Scientist: How does a helical binder grip a site that mixes exposed aromatic rings, charged side chains and polar backbone? The target is a GNAT family acetyltransferase from Lachnospiraceae, and the binder is a 78-residue minibinder.

Target: MVLEKKPMLLKNLAVYGTNGSKSGMQYTLKKEGDMLAAYTFPAPFSFAYTDDRYKTREEFPWTEDGYDAAIAWINDQYENRKEEWLKAEKAGILKAKTHI

Starting binder: SKKAEKELKKVMKSYIKEMKKLAKKGPGIPEKEYKEGKKKLEKIYKDKDLSVSERMELIRDDAENSLRILRRILALQQ

Structure prediction before any mutation:
């Protein structure tokens, strides 16, 4: 099942962004400047506790069409990098088990 | 408006209680994720520029993400 656009208004997305996931991949959508920033990063830690080097970023126009494009890009990130997401999640398991 | 505000606070507190319950099951990182998630929910709740309906939407969205993260971390620690 593909990730679908949330029914959240763009004006509310602008203030707090939104987060989601598909299996071992997570995503964050938020406003950065005048653009919609989309991030993909591996599970299991939040955006705040995930090292930036594991985040892939793309930006889109701050419009409904840009939002649709961001969701499509996130789905492509999932489909094109499946083994990468699984491998990175397994590395996170080791960190979660050893120490915080 | 007062009734709606009370309902919003009740929903937020219910989410925070569930997140805290999960965080108690795992050492270290679940506690940090819980504190981060709680802080975000409280910030949304206090945002005077948003209607009750808008804050409810944002609280549900953010709380569901926090619960997913906590459940995933705990499952991986098992």
């Amino acid at each position: 099942m593909v990730l679908e656009k949330k029914p959240m208004l763009l004006k509310n997305l602008a203030v707090y962004g939104t987060n989601g996931s598909k299996s071992g991949m997570q995503y964050t959508l938020k406003k950065e400047g005048d653009m919609l920033a989309a991030y993909t990063f591996p599970a299991p830690f939040s955006f705040a506790y995930t090292d930036d080097r594991y985040k892939t970023r793309e930006e889109f126009p701050w419009t409904e069409d840009g939002y649709d494009a961001a969701i499509a890009w996130i789905n492509d990130q999932y489909e094109n990098r499946k083994e990468e997401w699984l491998k990175a999640e397994k590395a996170g398991i080791l960190k979660a088990k050893t120490h915080i | 408006s007062k009734k709606a505000e009370k309902e919003l606070k009740k929903v937020m507190k219910s989410y925070i209680k569930e997140m805290k319950k999960l965080a108690k099951k795992g050492p270290g990182i679940p506690e940090k994720e819980y504190k981060e998630g709680k802080k975000k929910l409280e910030k949304i709740y206090k945002d005077k520029d948003l209607s009750v309906s808008e804050r409810m939407e944002l609280i549900r969205d953010d709380a569901e993400n926090s619960l997913r993260i906590l459940r995933r971390i705990l499952a991986l620690q098992q």

Colleague: It has to cover greasy surface while finding partners for the polar groups it buries, here mainly using its second and third helices. Every structure and outcome we discuss is computed, with no experiment to confirm it. The best design so far serves as the template for each round.

Scientist: How do you rate D47E+D62H?

Colleague: Beneficial, by prediction, so this becomes the template. The longer Glu47 keeps the loop's hydrogen bond to the target's Tyr16 and adds packing. Asp62 only grazes the target, whereas His62 rests against Tyr16 and hydrogen-bonds to the backbone of Tyr16 and Gly17. Either change could be responsible.

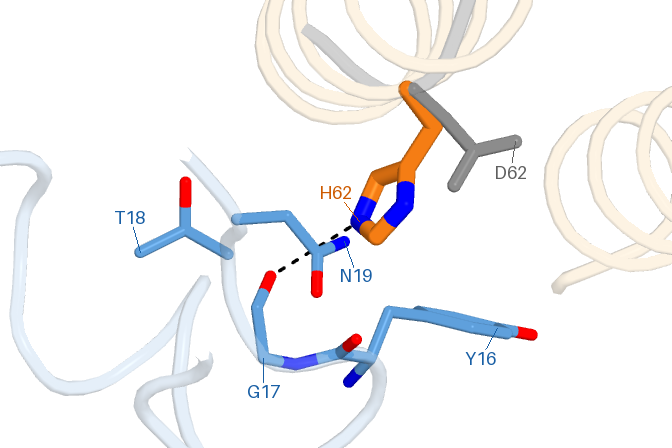
D62H beside the target's Tyr16, Gly17, Thr18 and Asn19, with the old side chain gray, the new one orange and target residues blue. In every panel, a dashed line is a polar contact in that particular model; the discussion ignores those that don't recur across predictions.

Scientist: Is E33R+E57Q a gain, a loss or neutral?

Colleague: A large predicted loss, with a different pose. The binder's Glu33 hydrogen-bonds to the side chain and backbone of the target's Ser46. Arginine cannot accept those bonds and meets the Ala96 backbone instead. Gln57 also loses steady contact with the target's Met8 and Asn12.

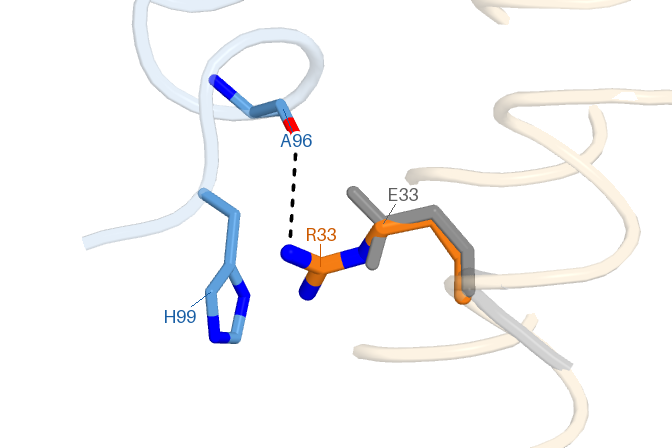
E33R near the target's Ala96 and His99, with the old binder laid onto the new pose.

Scientist: If built, would R68A beat the template?

Colleague: Probably not; it is predicted to fall short. On the third helix, Arg68 hydrogen-bonds to the target's strand residues Ser21 and Gln26. Alanine has neither the reach nor the donors.

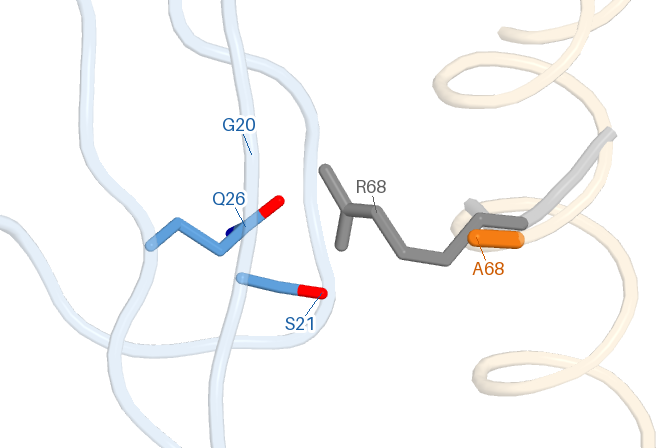
R68A with the target's Gly20, Ser21 and Gln26.

Scientist: Does K40W+E57M strengthen or weaken the complex?

Colleague: Neither, as modelled. On the second helix, Trp40 lies against the target's Tyr16 as lysine does. Met57 keeps contact with the target's Met8 and trades a hydrogen bond to Asn12 for packing. The extra hydrophobic surface brings no evident benefit.

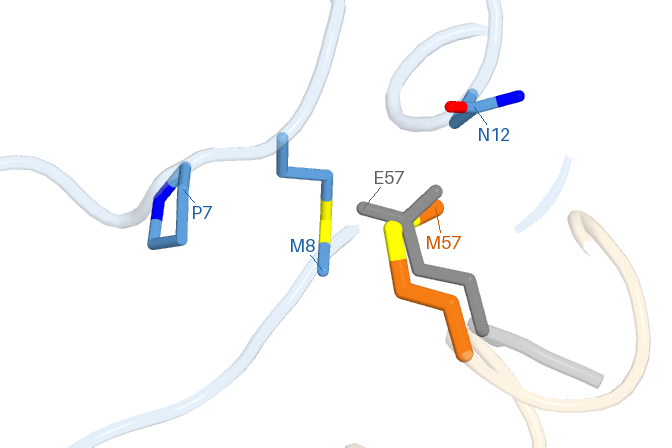
E57M with the target's Pro7, Met8 and Asn12.

Scientist: I'm thinking about E57D+D61E. Worth it?

Colleague: Probably not; binding is predicted to fall. Both third-helix charges stay, but their reach differs. Asp57 loses hold of the target's Met8 and Asn12, while Glu61 keeps its hydrogen bond to Thr18 but leaves Met8. The binder's Leu58 also comes off Met8, so poorer coverage there may be the cost.

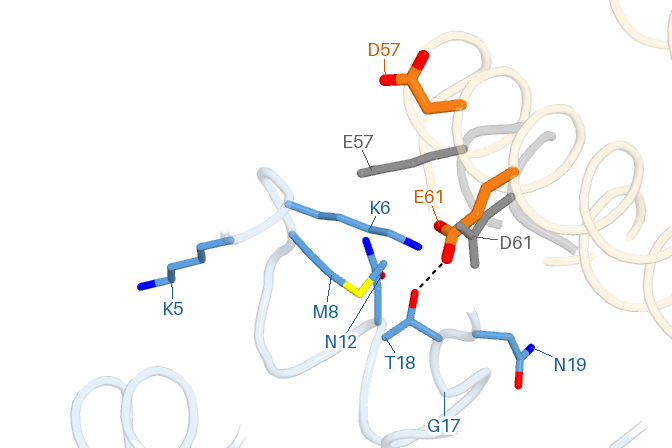
E57D+D61E with target residues including Lys6, Met8, Asn12 and Thr18.

Scientist: Is K32F tolerated without loss of affinity?

Colleague: Yes, and predicted affinity even improves, making this the template. On the second helix, Lys32 touches the target's Tyr49, while Phe32 covers both Tyr49 and Ala48. The gain could come from adding the ring or removing the positive charge.

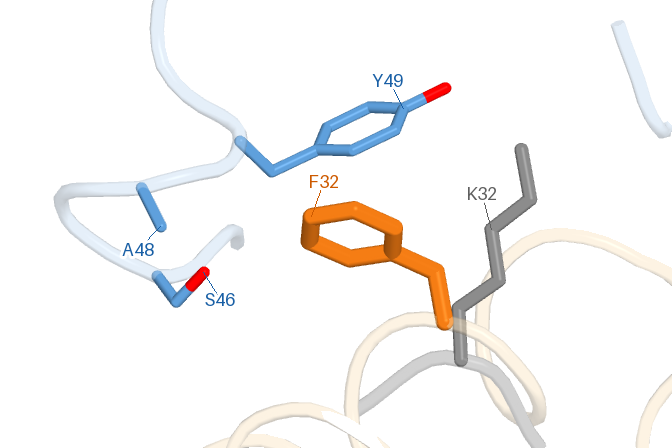
K32F with the target's Ser46, Ala48 and Tyr49.

Scientist: How do you rate E57D alone?

Colleague: Most likely neutral in the prediction. On this template both acids touch the target's Met8, so the extra length of glutamate seems unnecessary. Glu57 stays.

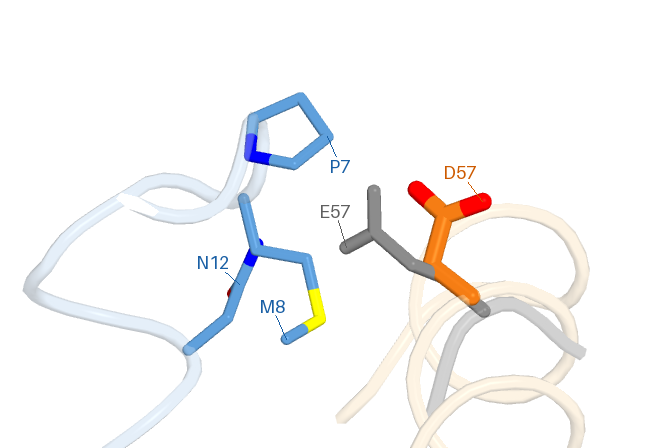
E57D with the target's Pro7, Met8 and Asn12.

Scientist: What label does E47W+L58V get?

Colleague: Loss, and a large one, with no reliable pose predicted. In the template, Glu47 hydrogen-bonds to the target's Tyr16 and Leu58 touches Met8. Tryptophan is bulky and lacks the carboxylate, while valine is shorter and less suited to a helix. Without a pose, neither can be singled out.

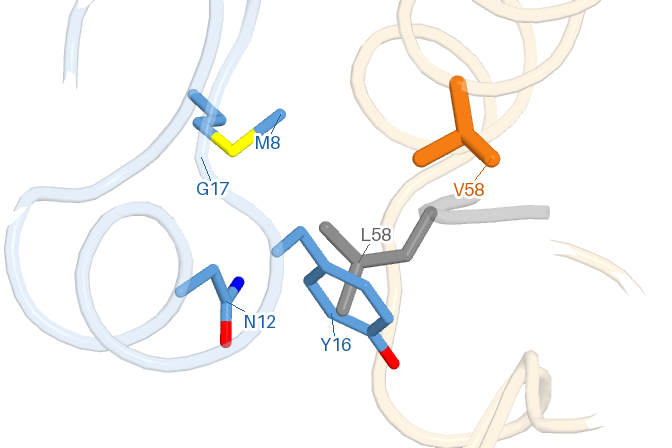
L58V with the target's Met8, Asn12, Tyr16 and Gly17.

Scientist: Would I29F+H62N outdo the template?

Colleague: Probably not; it is expected to fall far short. On the second helix, Phe29 meets the target's Phe45 and Tyr49 just as isoleucine does. Asn62, though, loses histidine's backbone hydrogen bonds and only brushes the target's Tyr16 and Asn19. That looks the likelier cause, but it isn't isolated.

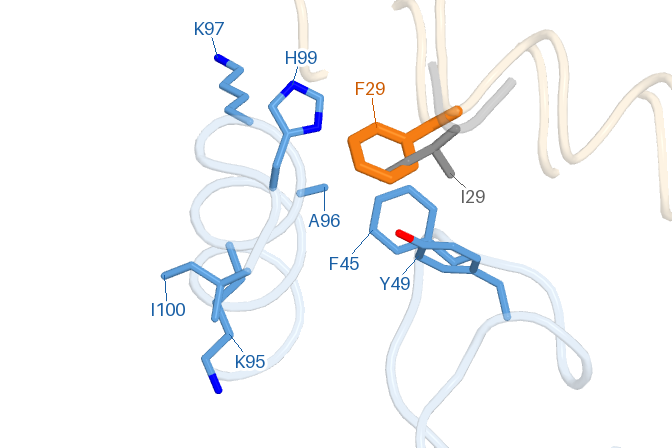
I29F with target residues including Phe45, Tyr49 and Ile100.

Scientist: Does K43R tighten or loosen the complex?

Colleague: Neither, by prediction. This second-helix residue keeps its backbone-mediated hydrogen bond with the target's Tyr16. Arginine retains the charge and adds some packing there, to no clear effect.

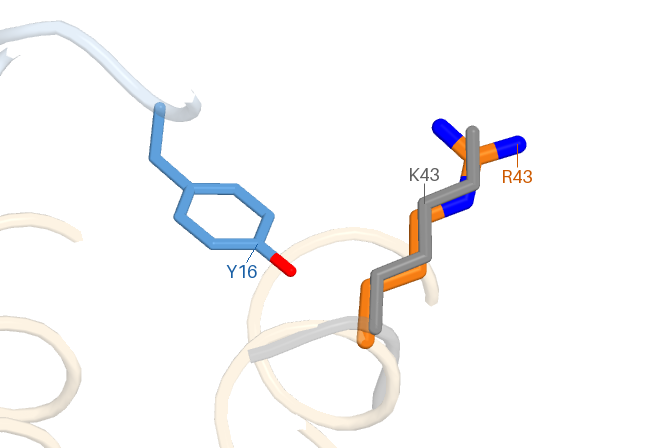
K43R with the target's Tyr16.

Scientist: Is R72Q worth making?

Colleague: Not for binding; no difference is expected. Late in the third helix, Arg72 lies on the target's Pro44 and forms a salt bridge with Glu89. Glutamine gives up the bridge but stays on Pro44, hydrogen-bonding to its backbone and to the target's Gln26, which may compensate.

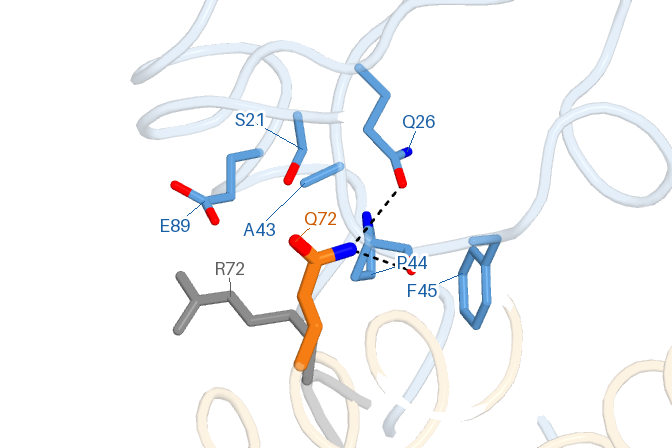
R72Q with target residues including Gln26, Pro44 and Glu89.

Scientist: Can the binder take E33W+I44L without losing affinity?

Colleague: No, predicted affinity drops sharply. Trp33 spreads over the target's Pro44, Phe45 and Ser46 and bonds to the Pro44 backbone, but loses the hydrogen bonds to Ser46. The binder's His62 and Arg68 lose bonds too. Leu44 still touches the target's Tyr16, so I suspect Trp33, though the pair leaves that open.

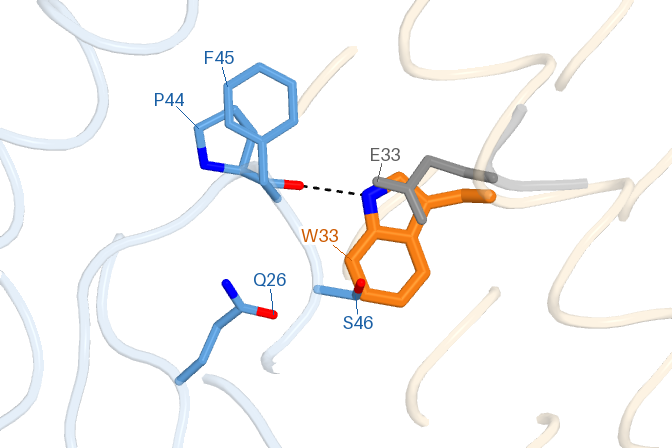
E33W with the target's Gln26, Pro44, Phe45 and Ser46, the old binder laid onto the new pose.

Scientist: What is your rating of L58F+R68K?

Colleague: Very harmful, the prediction says. Phe58 extends leucine's contact from the target's Met8 to Asn12 and Tyr16, while the binder's His62 loses its bond to the Tyr16 backbone. Lys68 hardly reaches the target's Ser21 and misses Gln26, so charge alone doesn't reproduce arginine's bonding. Both changes may contribute.

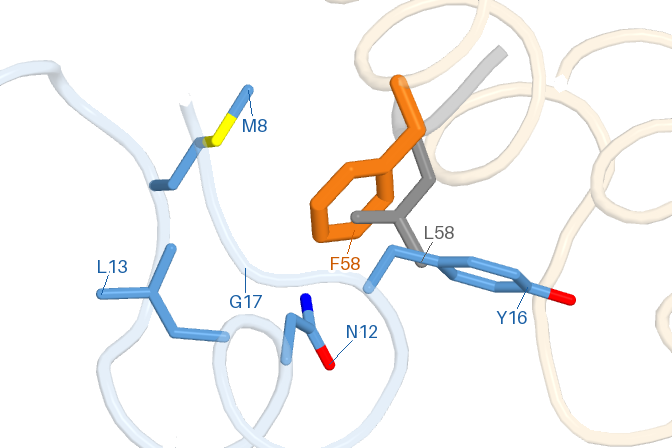
L58F with target residues including Met8, Asn12 and Tyr16.

Scientist: Gain, loss or neutral for D61E alone?

Colleague: A predicted loss. Asp61 forms a salt bridge with the target's Lys6, touches Met8 and hydrogen-bonds to Thr18. Glutamate keeps only the Thr18 bond, so one extra methylene apparently misplaces the carboxylate. This may also explain the loss with E57D+D61E.

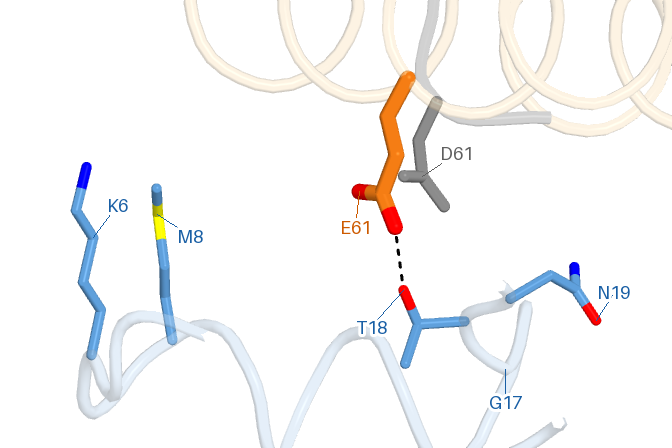
D61E with target residues including Lys6, Met8 and Thr18.

Scientist: Would a binder with E57Q+Q78I beat the template?

Colleague: Probably not; they are predicted to be even. Gln57 stays on the target's Met8 and adds a hydrogen bond to the Pro7 backbone. At the binder's tail, Ile78 reaches the target's Phe45, where glutamine has no lasting contact. These results make position 57 an unlikely cause of the E33R+E57Q loss.

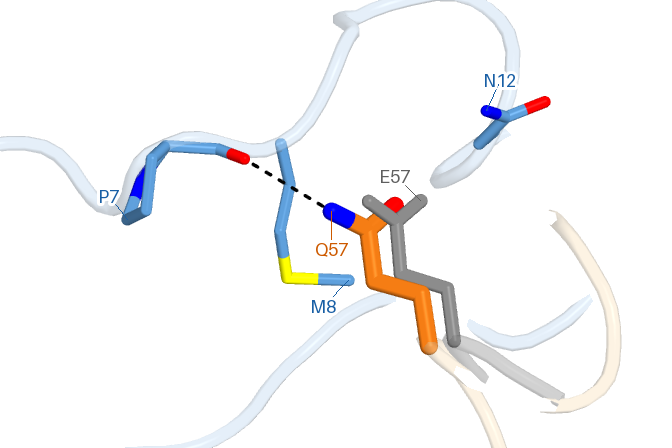
E57Q with the target's Pro7, Met8 and Asn12.

Scientist: Does F32E strengthen the complex or weaken it?

Colleague: Neither, as computed. Glu32 keeps contact with the target's Tyr49 but leaves Ala48, and the binder's Glu36 regains Tyr49. Since an acid matches the ring, the K32F gain may owe more to removing lysine than to aromatic packing. Phe32 stays.

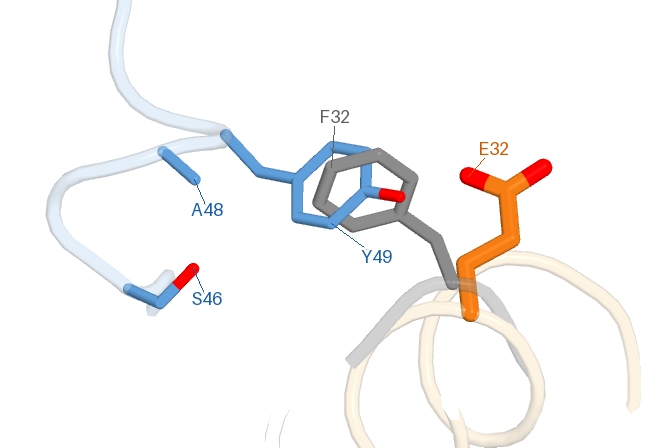
F32E with the target's Ser46, Ala48 and Tyr49.

Scientist: And R68N, worth trying?

Colleague: Probably not; predicted binding falls steeply and no dependable pose emerges. Asparagine can donate hydrogen bonds but is presumably too short to reach the target's Ser21 and Gln26. The contacts don't explain why it fares worse than alanine.

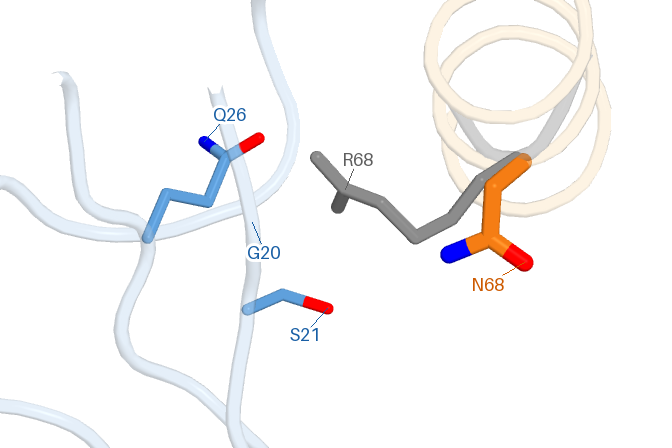
R68N with the target's Gly20, Ser21 and Gln26, the variant laid onto the earlier design's pose.

Scientist: Is E47A+H62N tolerated?

Colleague: No, much of the predicted affinity is lost. Ala47 lets go of the target's Tyr16, and Asn62 merely skims Gly17 and Asn19. The binder's Asp61 also loses its salt bridge. Both positions altered in the first round lose their grip together, so their shares remain unknown.

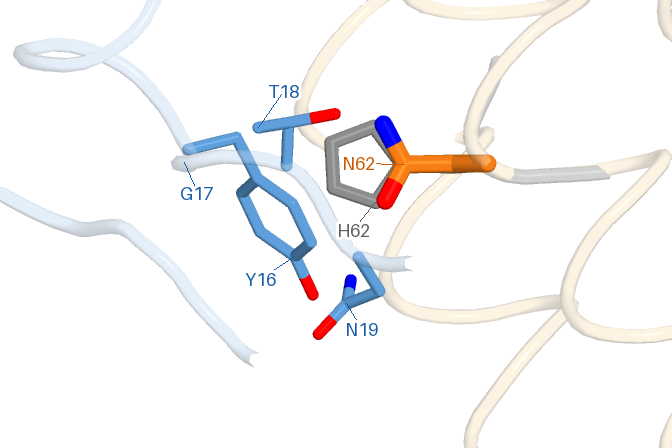
H62N with the target's Tyr16, Gly17, Thr18 and Asn19.

Scientist: How would you rate R72S?

Colleague: Most likely harmful, as modelled. Serine loses the salt bridge to the target's Glu89 and scarcely touches Pro44. Glutamine manages without that bridge, so reaching Pro44 with a polar tip seems to matter more than charge.

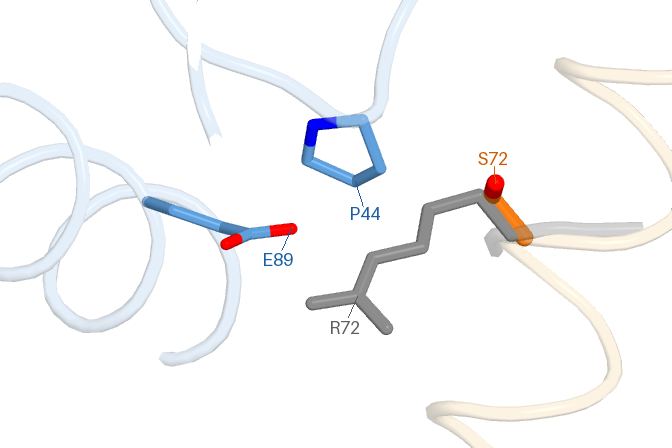
R72S with the target's Pro44 and Glu89.

Scientist: Which design comes out best overall?

Colleague: The one carrying K32F+D47E+D62H. It is predicted to bind better than the start, with a confidently modelled interface.

Final binder: SKKAEKELKKVMKSYIKEMKKLAKKGPGIPEFEYKEGKKKLEKIYKEKDLSVSERMELIRDHAENSLRILRRILALQQ

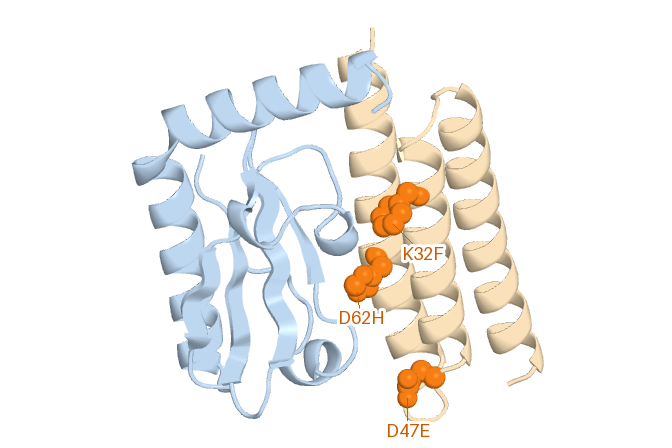
The whole final complex, with the target pale blue, the binder pale orange and side chains that differ from the start as orange spheres.

Scientist: So what does this target want from a binder?

Colleague: The predictions favor polar groups held at the right distance. The clearest cases are the binder's Arg68, reaching the target's Ser21 and Gln26, and the short Asp61, beside Lys6 and Thr18. Binder position 72 suits a long polar side chain, arginine or glutamine, over the target's Pro44.

Paired changes also support Glu33 against the target's Ser46, and Glu47 and His62 around its Tyr16 loop. Hydrophobic contact comes from the binder's Ile29, Leu58, Ile73 and Leu76, though none is varied alone. Position 32 prefers phenylalanine or glutamate to lysine, and position 57 is permissive.

The predictions argue against shortening residues 68 or 72 to small side chains, lengthening Asp61, or giving up the hydrogen bonds of Glu33 and His62. Extra bulk and extra contacts do not reliably improve predicted binding, especially when those polar partnerships are lost along the way.